Substitutions in a minibinder against a Cryomorphaceae sorting-domain protein

The starting design was a helical minibinder of 78 residues. Its target was a secretion system C-terminal sorting domain-containing protein from a Cryomorphaceae bacterium, possibly a single domain of it. All structures and binding changes described here were predicted by computation, and none was observed in an experiment.

Target sequence: MKADSLGCVVPRCQYVSLPEPEPKTSINLYPNPTHGSFYLQGLQGKTLSLRVYDASGQEVLYQESISEGEAIQLNEQPSGLYMLQLLERGEVLFRKKIVKH

Starting design: GSEETFLDRLRENPEFRKIMREYVRDKAEETGAETLEEAARAANQELAQDQQQAQQQGNPVVIDPNDPDEFAEIVLSD

Predicted structure:
Amino acid sequence: MKADSLGCVVPRCQYVSLPEPEPKTSINLYPNPTHGSFYLQGLQGKTLSLRVYDASGQEVLYQESISEGEAIQLNEQPSGLYMLQLLERGEVLFRKKIVKH
Amino acid sequence: GSEETFLDRLRENPEFRKIMREYVRDKAEETGAETLEEAARAANQELAQDQQQAQQQGNPVVIDPNDPDEFAEIVLSD
Repeated sequence: MKADSLGCVVPRCQYVSLPEPEPKTSINLYPNPTHGSFYLQGLQGKTLSLRVYDASGQEVLYQESISEGEAIQLNEQPSGLYMLQLLERGEVLFRKKIVKH
Repeated sequence: GSEETFLDRLRENPEFRKIMREYVRDKAEETGAETLEEAARAANQELAQDQQQAQQQGNPVVIDPNDPDEFAEIVLSD
């Protein structure tokens, strides 16, 4: 089911150039909401630091270097909102709101 | 106590205000909001919903969806 160089062999792929906006990064955080653990995908081999803040503005988690697929734990923290930052050399590359149950 | 509002926490913590301001800027870009104030008001309502839905026990921080203008003023005035 492959189209050759420009041919669409199926009507659905066809005449609509659907611009899918790319995210600013390809990093994904899941699950969100979480019950305690979450994971990051798409780090692309980067060495990143992790900071997580709770809804009171307290930093509740810091890791100097995180790995792709590493389980990150908020089990000890109450249910609620958290703000995650990933940093490379002090620059925030990714931010995400986390909802914990 | 710990019944202080989310806005009180923001007033007392400049680093947290910065975190929220950057979150609001991200939301404005993602949603195409016309102004940062519009994005901040929407973010306040969304955060309030998420905090309430996630809150099961023991989380004392309350985010009030009824005062989005004050949230916007606090996080954007820095």

The binder lay against the target's strands and adjoining loops, mainly through its second and third helices. From helix 2, F16 covered the target's A55, S56 and G57 loop, while I19, M20 and Y23 gathered around the target's M83. From helix 3, L47, D50 and Q51 met the target's L81. Salt bridges linked the binder's D26 to the target's R95, its E29 to K24, and its E46 and D50 to K97.

Each trial made substitutions in the reference, meaning the best design up to that point, and was compared with it.

Trial 1. Substituting Q to A at position 57 left predicted binding about the same. Neither side chain made a steady target contact from this binder loop, so there was apparently little to lose or gain. The starting design remained the reference.

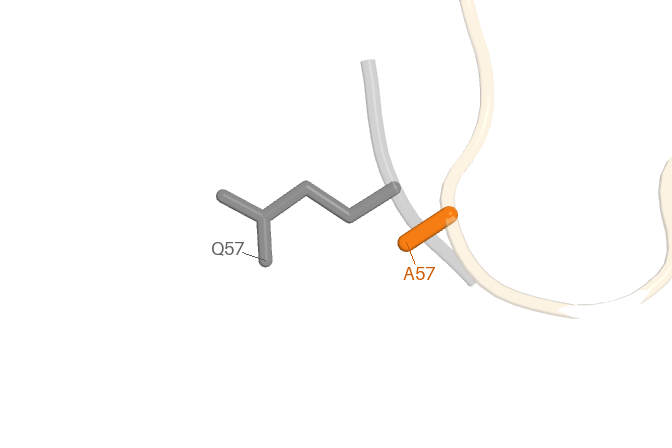
Q to A at position 57, with no target residue near enough to draw; close-ups show the old side chain in gray, the new in orange and target residues in blue. In every panel, a dashed line is a polar contact in that particular model; the text follows the consensus of the predictions, so the two can differ.

Trial 2. E to G at position 29 gave a large predicted loss and was dropped. E29, in helix 2, had formed a salt bridge with the target's K24, and the variant could not be placed on the target with confidence. Glycine removes the charge and can also loosen a helix, so the salt bridge need not have been the cause.

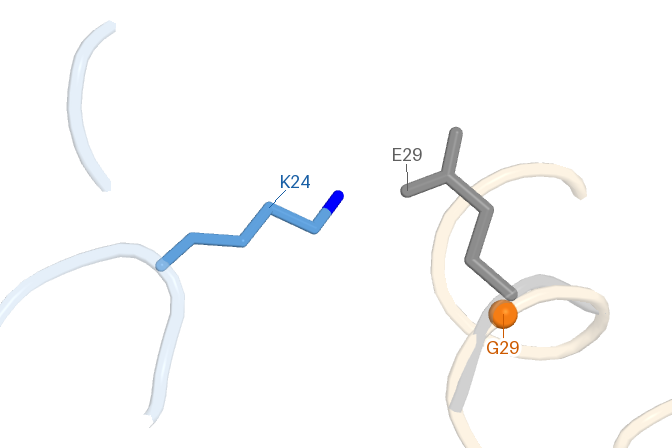
E to G at position 29, overlaid on the earlier pose, with the target's K24.

Trial 3. With Q to I at position 51, predicted binding was much weaker, and the reference stood. Q51, in helix 3, had rested against the target's L81 and hydrogen-bonded to its backbone. An isoleucine side chain cannot make that bond, which may be why no reliable pose emerged.

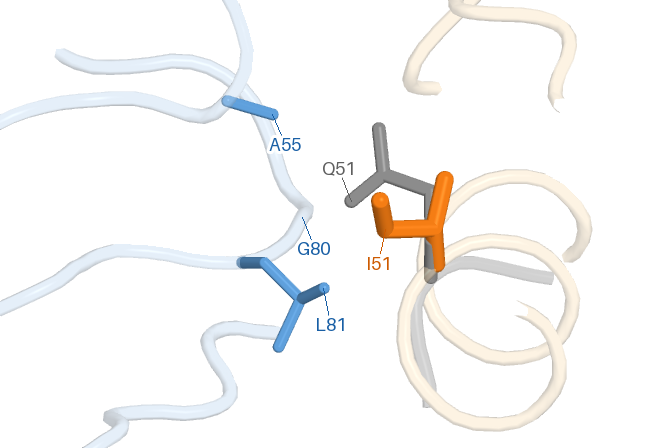
Q to I at position 51, overlaid on the earlier pose, near the target's A55, G80 and L81.

Trial 4. The variant with I to Y at position 63 was far inferior by the score and was set aside. I63, in a binder loop, had only grazed the target's L81, yet tyrosine left the binding pose uncertain. So light a contact hardly explains this; the larger ring may have fitted the surrounding space poorly.

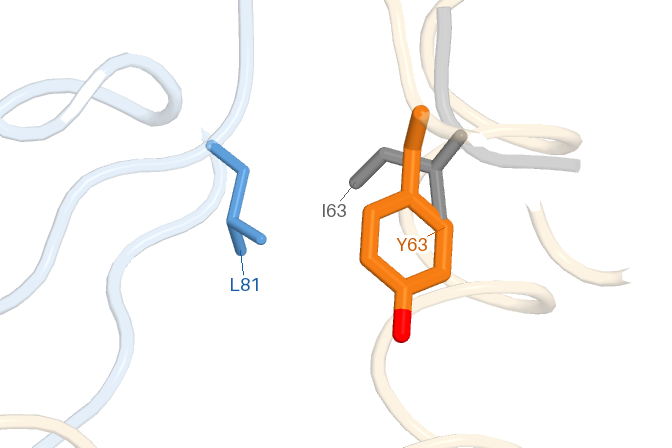
I to Y at position 63 beside the target's L81.

Trial 5. D to F at position 50 was predicted to destabilize the complex greatly and was not kept. From helix 3, D50 had lain against the target's L81 and V99 while pairing with K97. Phenylalanine might seem suited to those hydrophobic neighbors, but no dependable pose was found, perhaps because it added bulk and left the lysine without this partner.

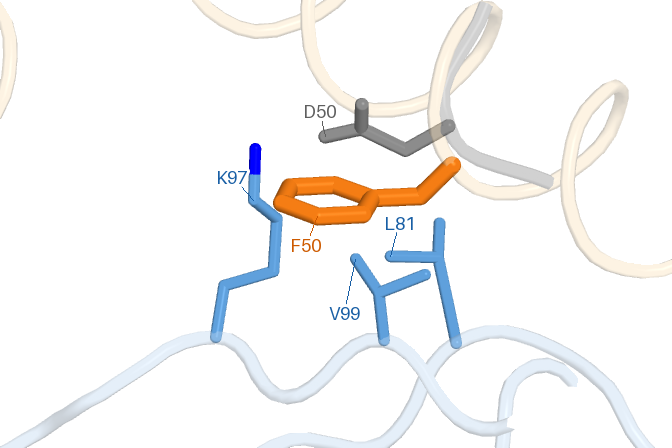
D to F at position 50, overlaid on the earlier pose, with the target's L81, K97 and V99.

Trial 6. For E to D at position 46, the predicted effect was strongly negative, and the reference was unchanged. E46, in helix 3, had formed a salt bridge with the target's K97; the variant had no convincing placement. Aspartate keeps the charge but is one carbon shorter and less favorable in helices, so reach or helix stability probably mattered.

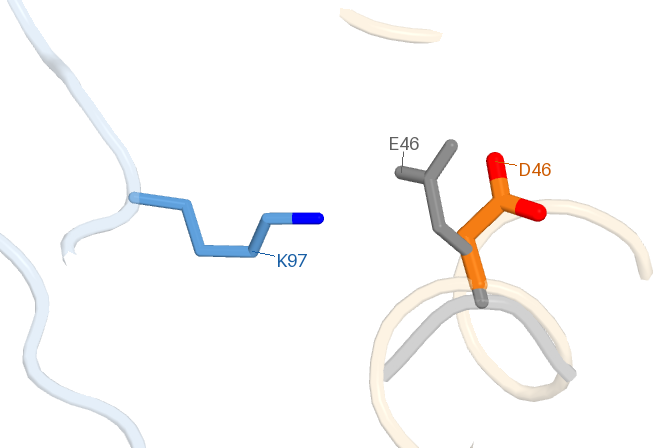
E to D at position 46, overlaid on the earlier pose, with the target's K97.

Trial 7. Q to A at position 51 produced a large predicted loss and was discarded. Alanine kept neither the glutamine's packing on the target's L81 nor its backbone hydrogen bond. Elsewhere, the binder's N59 gained contact with the target's P78, and the E29 bridge to the target's K24 disappeared. Together with trial 3, this suggested that the glutamine's polar tip mattered in the starting design.

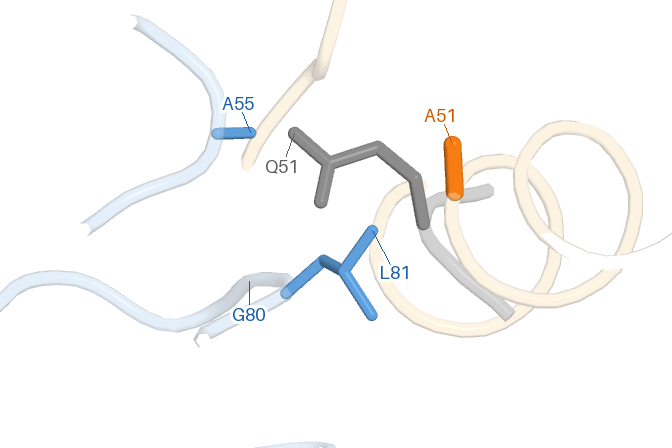
Q to A at position 51 near the target's A55, G80 and L81.

Trial 8. Predicted binding was far weaker after M to Q at position 20, so methionine stayed. M20, in helix 2, had nestled against the target's M83, whereas the variant's pose was unreliable. Glutamine is similar in length, which points to its polar amide as a poor match for a hydrophobic spot.

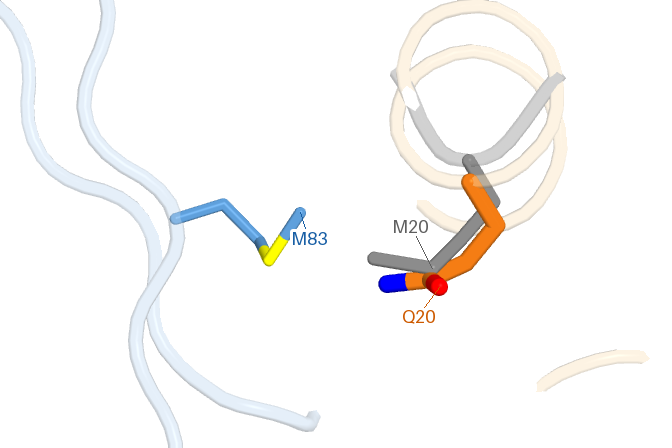
M to Q at position 20 beside the target's M83.

Trial 9. Y to F at position 23 was far inferior by the score and went no further. Y23, in helix 2, had lain against the target's M83 and K97. Removing just its hydroxyl left no trustworthy pose. The hydroxyl had no identified hydrogen bond to the target, so the contacts did not explain this sensitivity.

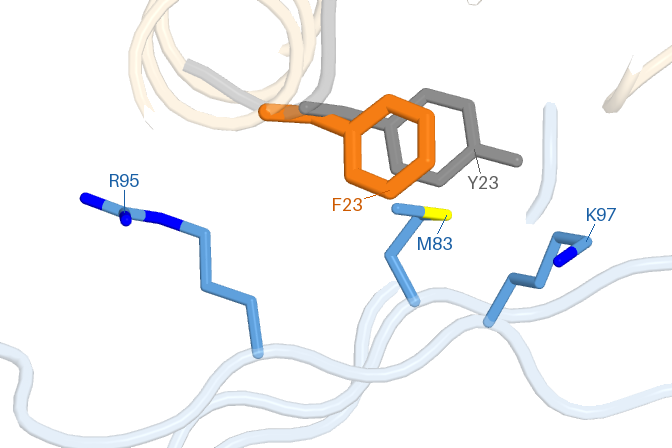
Y to F at position 23 with the target's M83, R95 and K97.

Trial 10. Combining F to L at position 16, I to A at position 19, E to D at position 29 and L to I at position 47 gave a large predicted loss, and none was retained. On the target, F16 had covered the A55 to G57 loop, I19 had met Y53 and M83, E29 had paired with K24, and L47 had touched L81 and K97. The variant could not be positioned reliably. Smaller side chains may have thinned the packing, but no single substitution could be blamed.

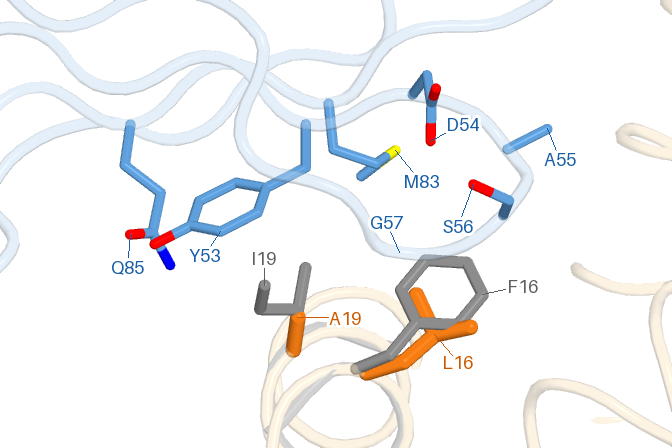
F to L at position 16 and I to A at position 19, overlaid on the earlier pose, with target residues including Y53, A55, G57 and M83.

Trial 11. With L to A at position 7, R to V at position 9, E to G at position 22 and A to I at position 54, predicted binding was much stronger, and this variant became the reference. In a binder loop, A54 had touched only the target's G80, whereas I54 spread across S79, G80, L81 and V99. Position 7 still made no steady target contact, V9 took over the arginine's contact with the target's S56, and G22 only brushed the target's R95, on which the glutamate had rested.

The wider hydrophobic packing of I54 was a plausible source of the gain, although it was never tested alone. Meanwhile, the binder's E15 lost its hydrogen bond to the target's Y53, F16 its contact with S56, and E29 its bridge to K24. None of these was evidently essential in this design.

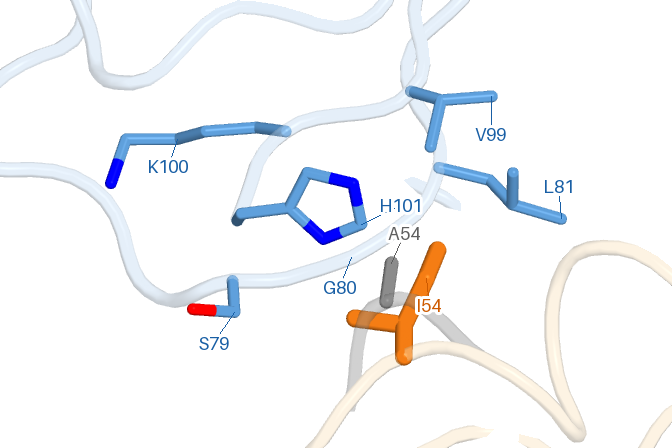
A to I at position 54 with the target's S79, G80, L81, V99, K100 and H101.

Trial 12. E to D at position 12 had an essentially neutral predicted effect and was not adopted. Neither residue engaged the target steadily from helix 1. Unlike at position 46, shortening the acid here put no salt bridge with the target at risk.

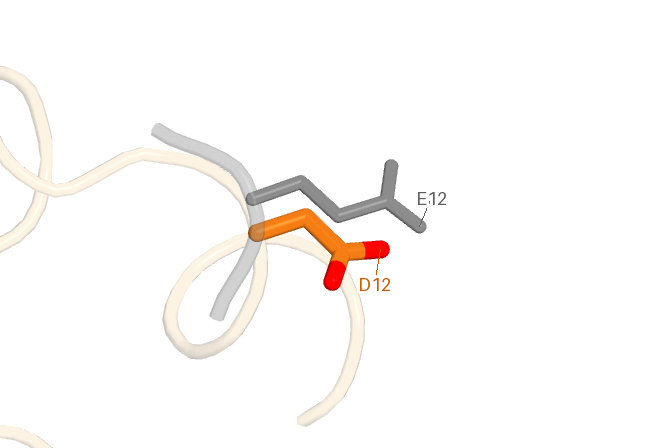
E to D at position 12, with no target residue near enough to draw.

Trial 13. F to L at position 6, I to Q at position 19, Y to V at position 23 and D to A at position 50 were together predicted to destabilize the complex severely, and the reference held. On the target, F6 had touched A55, I19 had met Y53 and Q85, Y23 had covered M83 and K97, and D50 had joined L81, V99 and K97. No credible pose remained. Reduced packing and a missing charge were likely contributors, though their shares could not be separated.

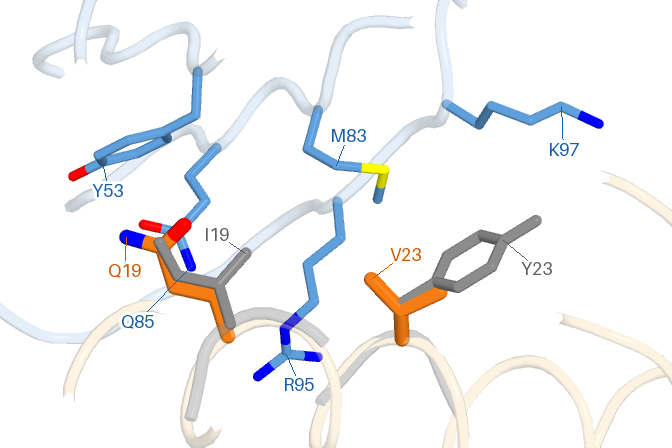
I to Q at position 19 and Y to V at position 23, overlaid on the earlier pose, with the target's Y53, M83, Q85, R95 and K97.

Trial 14. D to Y at position 26 led to a predicted loss, so aspartate was retained. D26, in helix 2, had formed a salt bridge with the target's R95, which the tyrosine merely skimmed. An aromatic ring can stack on arginine, but here it apparently did not make up for the lost charge pairing.

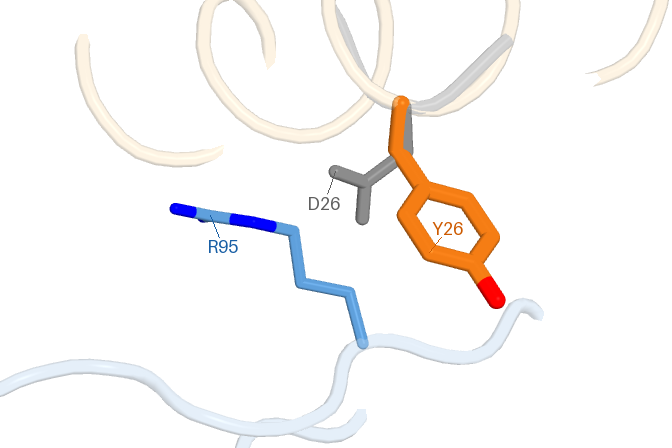
D to Y at position 26 with the target's R95, the old binder overlaid on the new pose.

Trial 15. G to A at position 22 was about level with the reference by the score, and glycine stayed. Alanine made fuller contact with the target's R95, and the binder's N13 gained a hydrogen bond to the backbone of the target's G57. Neither these additions nor alanine's preference for helices translated into a clear predicted benefit.

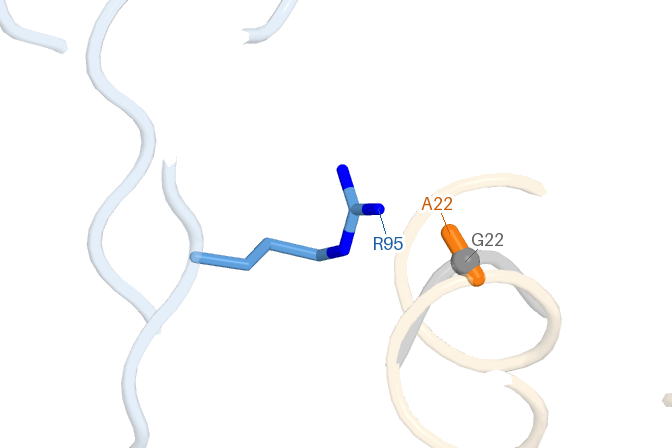
G to A at position 22 beside the target's R95.

Trial 16. L to M at position 47 brought a predicted gain and was carried into the reference. L47, in helix 3, had touched the target's L81 and K97, while M47 kept only L81. The contacts alone did not account for the improvement, though the flexible, unbranched methionine may have settled more comfortably against that leucine.

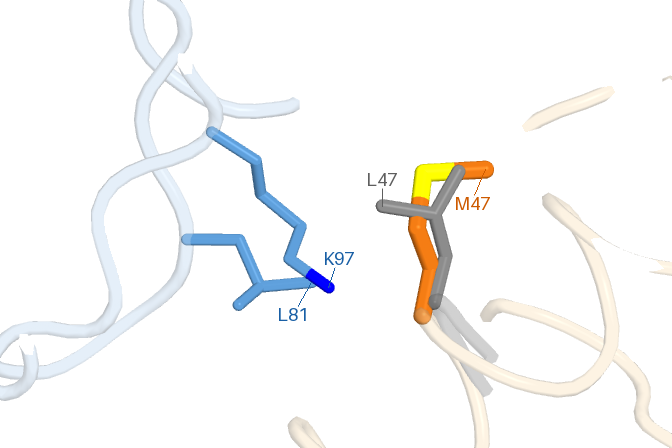
L to M at position 47 with the target's L81 and K97.

Trial 17. After I to M at position 63, predicted binding was weaker, and isoleucine was kept. Methionine reached the target's A55 and L81, where isoleucine had scarcely met L81. The binder's I19 also gained contact with the target's M83, while F16 lost contact with the target's Y53. Added contact thus did not ensure a gain. As tyrosine had also fared poorly, the compact, branched isoleucine may have supported this binder loop better.

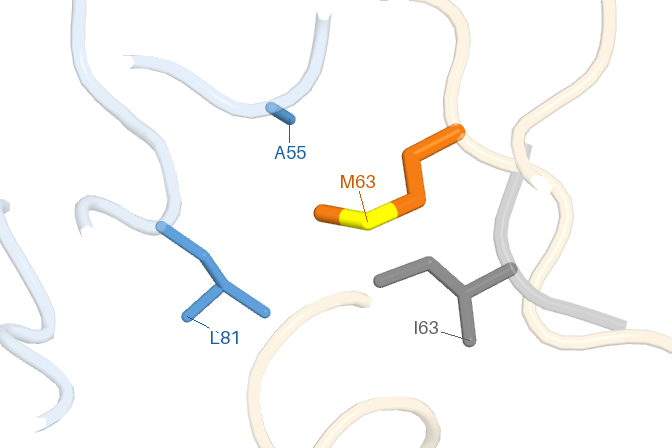
I to M at position 63 with the target's A55 and L81, the old binder overlaid on the new pose.

Trial 18. For F to M at position 16, D to W at position 50, I to D at position 54 and Q to V at position 57, the combined predicted effect was strongly negative, and all were dropped. On the target, F16 had touched Y53 and G57, D50 had paired with K97 and met V99, and I54 had covered S79 to L81 and V99; the binder's Q57 had no steady partner. The variant's placement was uncertain. Replacing an acid with a bulky ring and putting a charge on a hydrophobic patch were both plausible causes, but neither was isolated.

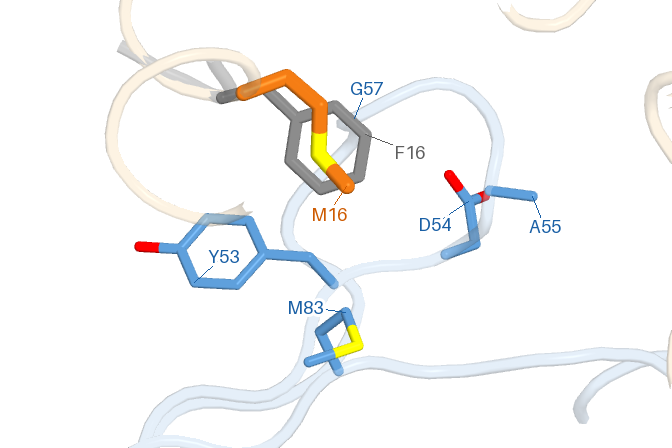
F to M at position 16, overlaid on the earlier pose, with the target's Y53, D54, A55, G57 and M83.

Trial 19. P to A at position 68 was predicted to stabilize the complex, and the variant became the reference. Neither residue, in helix 4, contacted the target steadily. The binder's F16 regained contact with the target's S56 and lost contact with Y53. The effect was presumably indirect, perhaps through a less constrained backbone, but the contacts did not settle it.

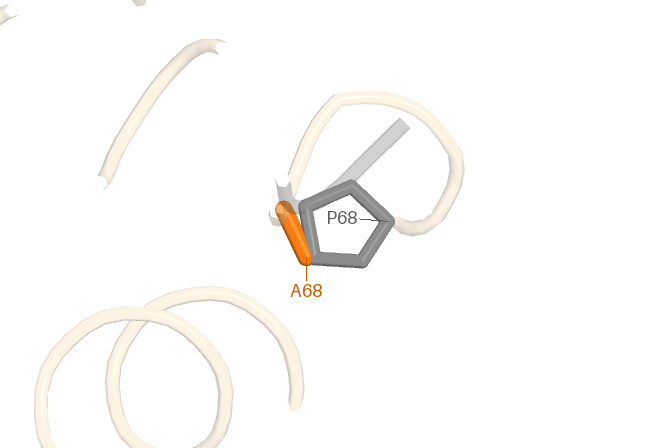
P to A at position 68, with no target residue near enough to draw.

The design from trial 19 was the best overall, far superior to the start by the score and with a confidently predicted interface. It carried L to A at position 7, R to V at position 9, E to G at position 22, L to M at position 47, A to I at position 54 and P to A at position 68.

Final design: GSEETFADVLRENPEFRKIMRGYVRDKAEETGAETLEEAARAANQEMAQDQQQIQQQGNPVVIDPNDADEFAEIVLSD

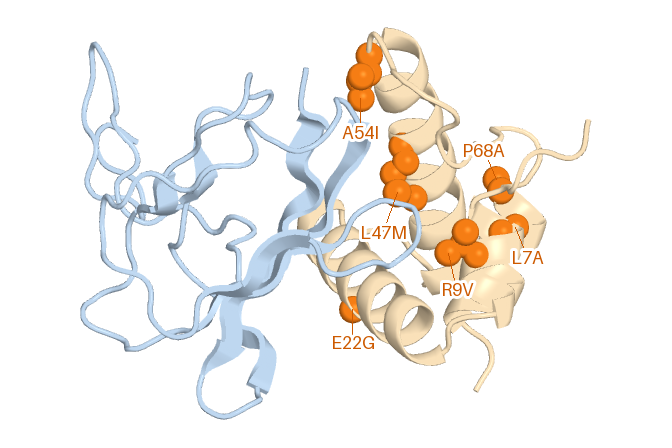
The whole final complex, with the target in pale blue, the binder in pale orange and side chains that differ from the start as orange spheres.

For this target, the predictions favored hydrophobic packing flanked by well-placed acids. The binder's M47 and I54 covered the region around the target's L81, with methionine preferred to leucine at 47 and the support for I54 coming from combined substitutions. The target's M83 was best met by a nonpolar M20 and by Y23 with its hydroxyl intact. The binder's I19 lay against the target's Y53 and Q85, and F6, V9, F16 and V61 covered the target's A55 to G57 loop, though none of these was varied alone. Acids were favored opposite the target's basic residues: D26 for R95, and E46 and D50 for K97.

The predictions argued against shortening the binder's E46, putting aromatic rings at 26 or 50, making 20 polar, placing glycine at 29, or exchanging I63 for tyrosine or methionine. They also favored glutamine over isoleucine or alanine at 51 in the starting design, although Q51 was not among the final interface contacts. Throughout, a closer-looking fit did not guarantee stronger predicted binding, so each added contact needed to be judged by its effect on the whole complex.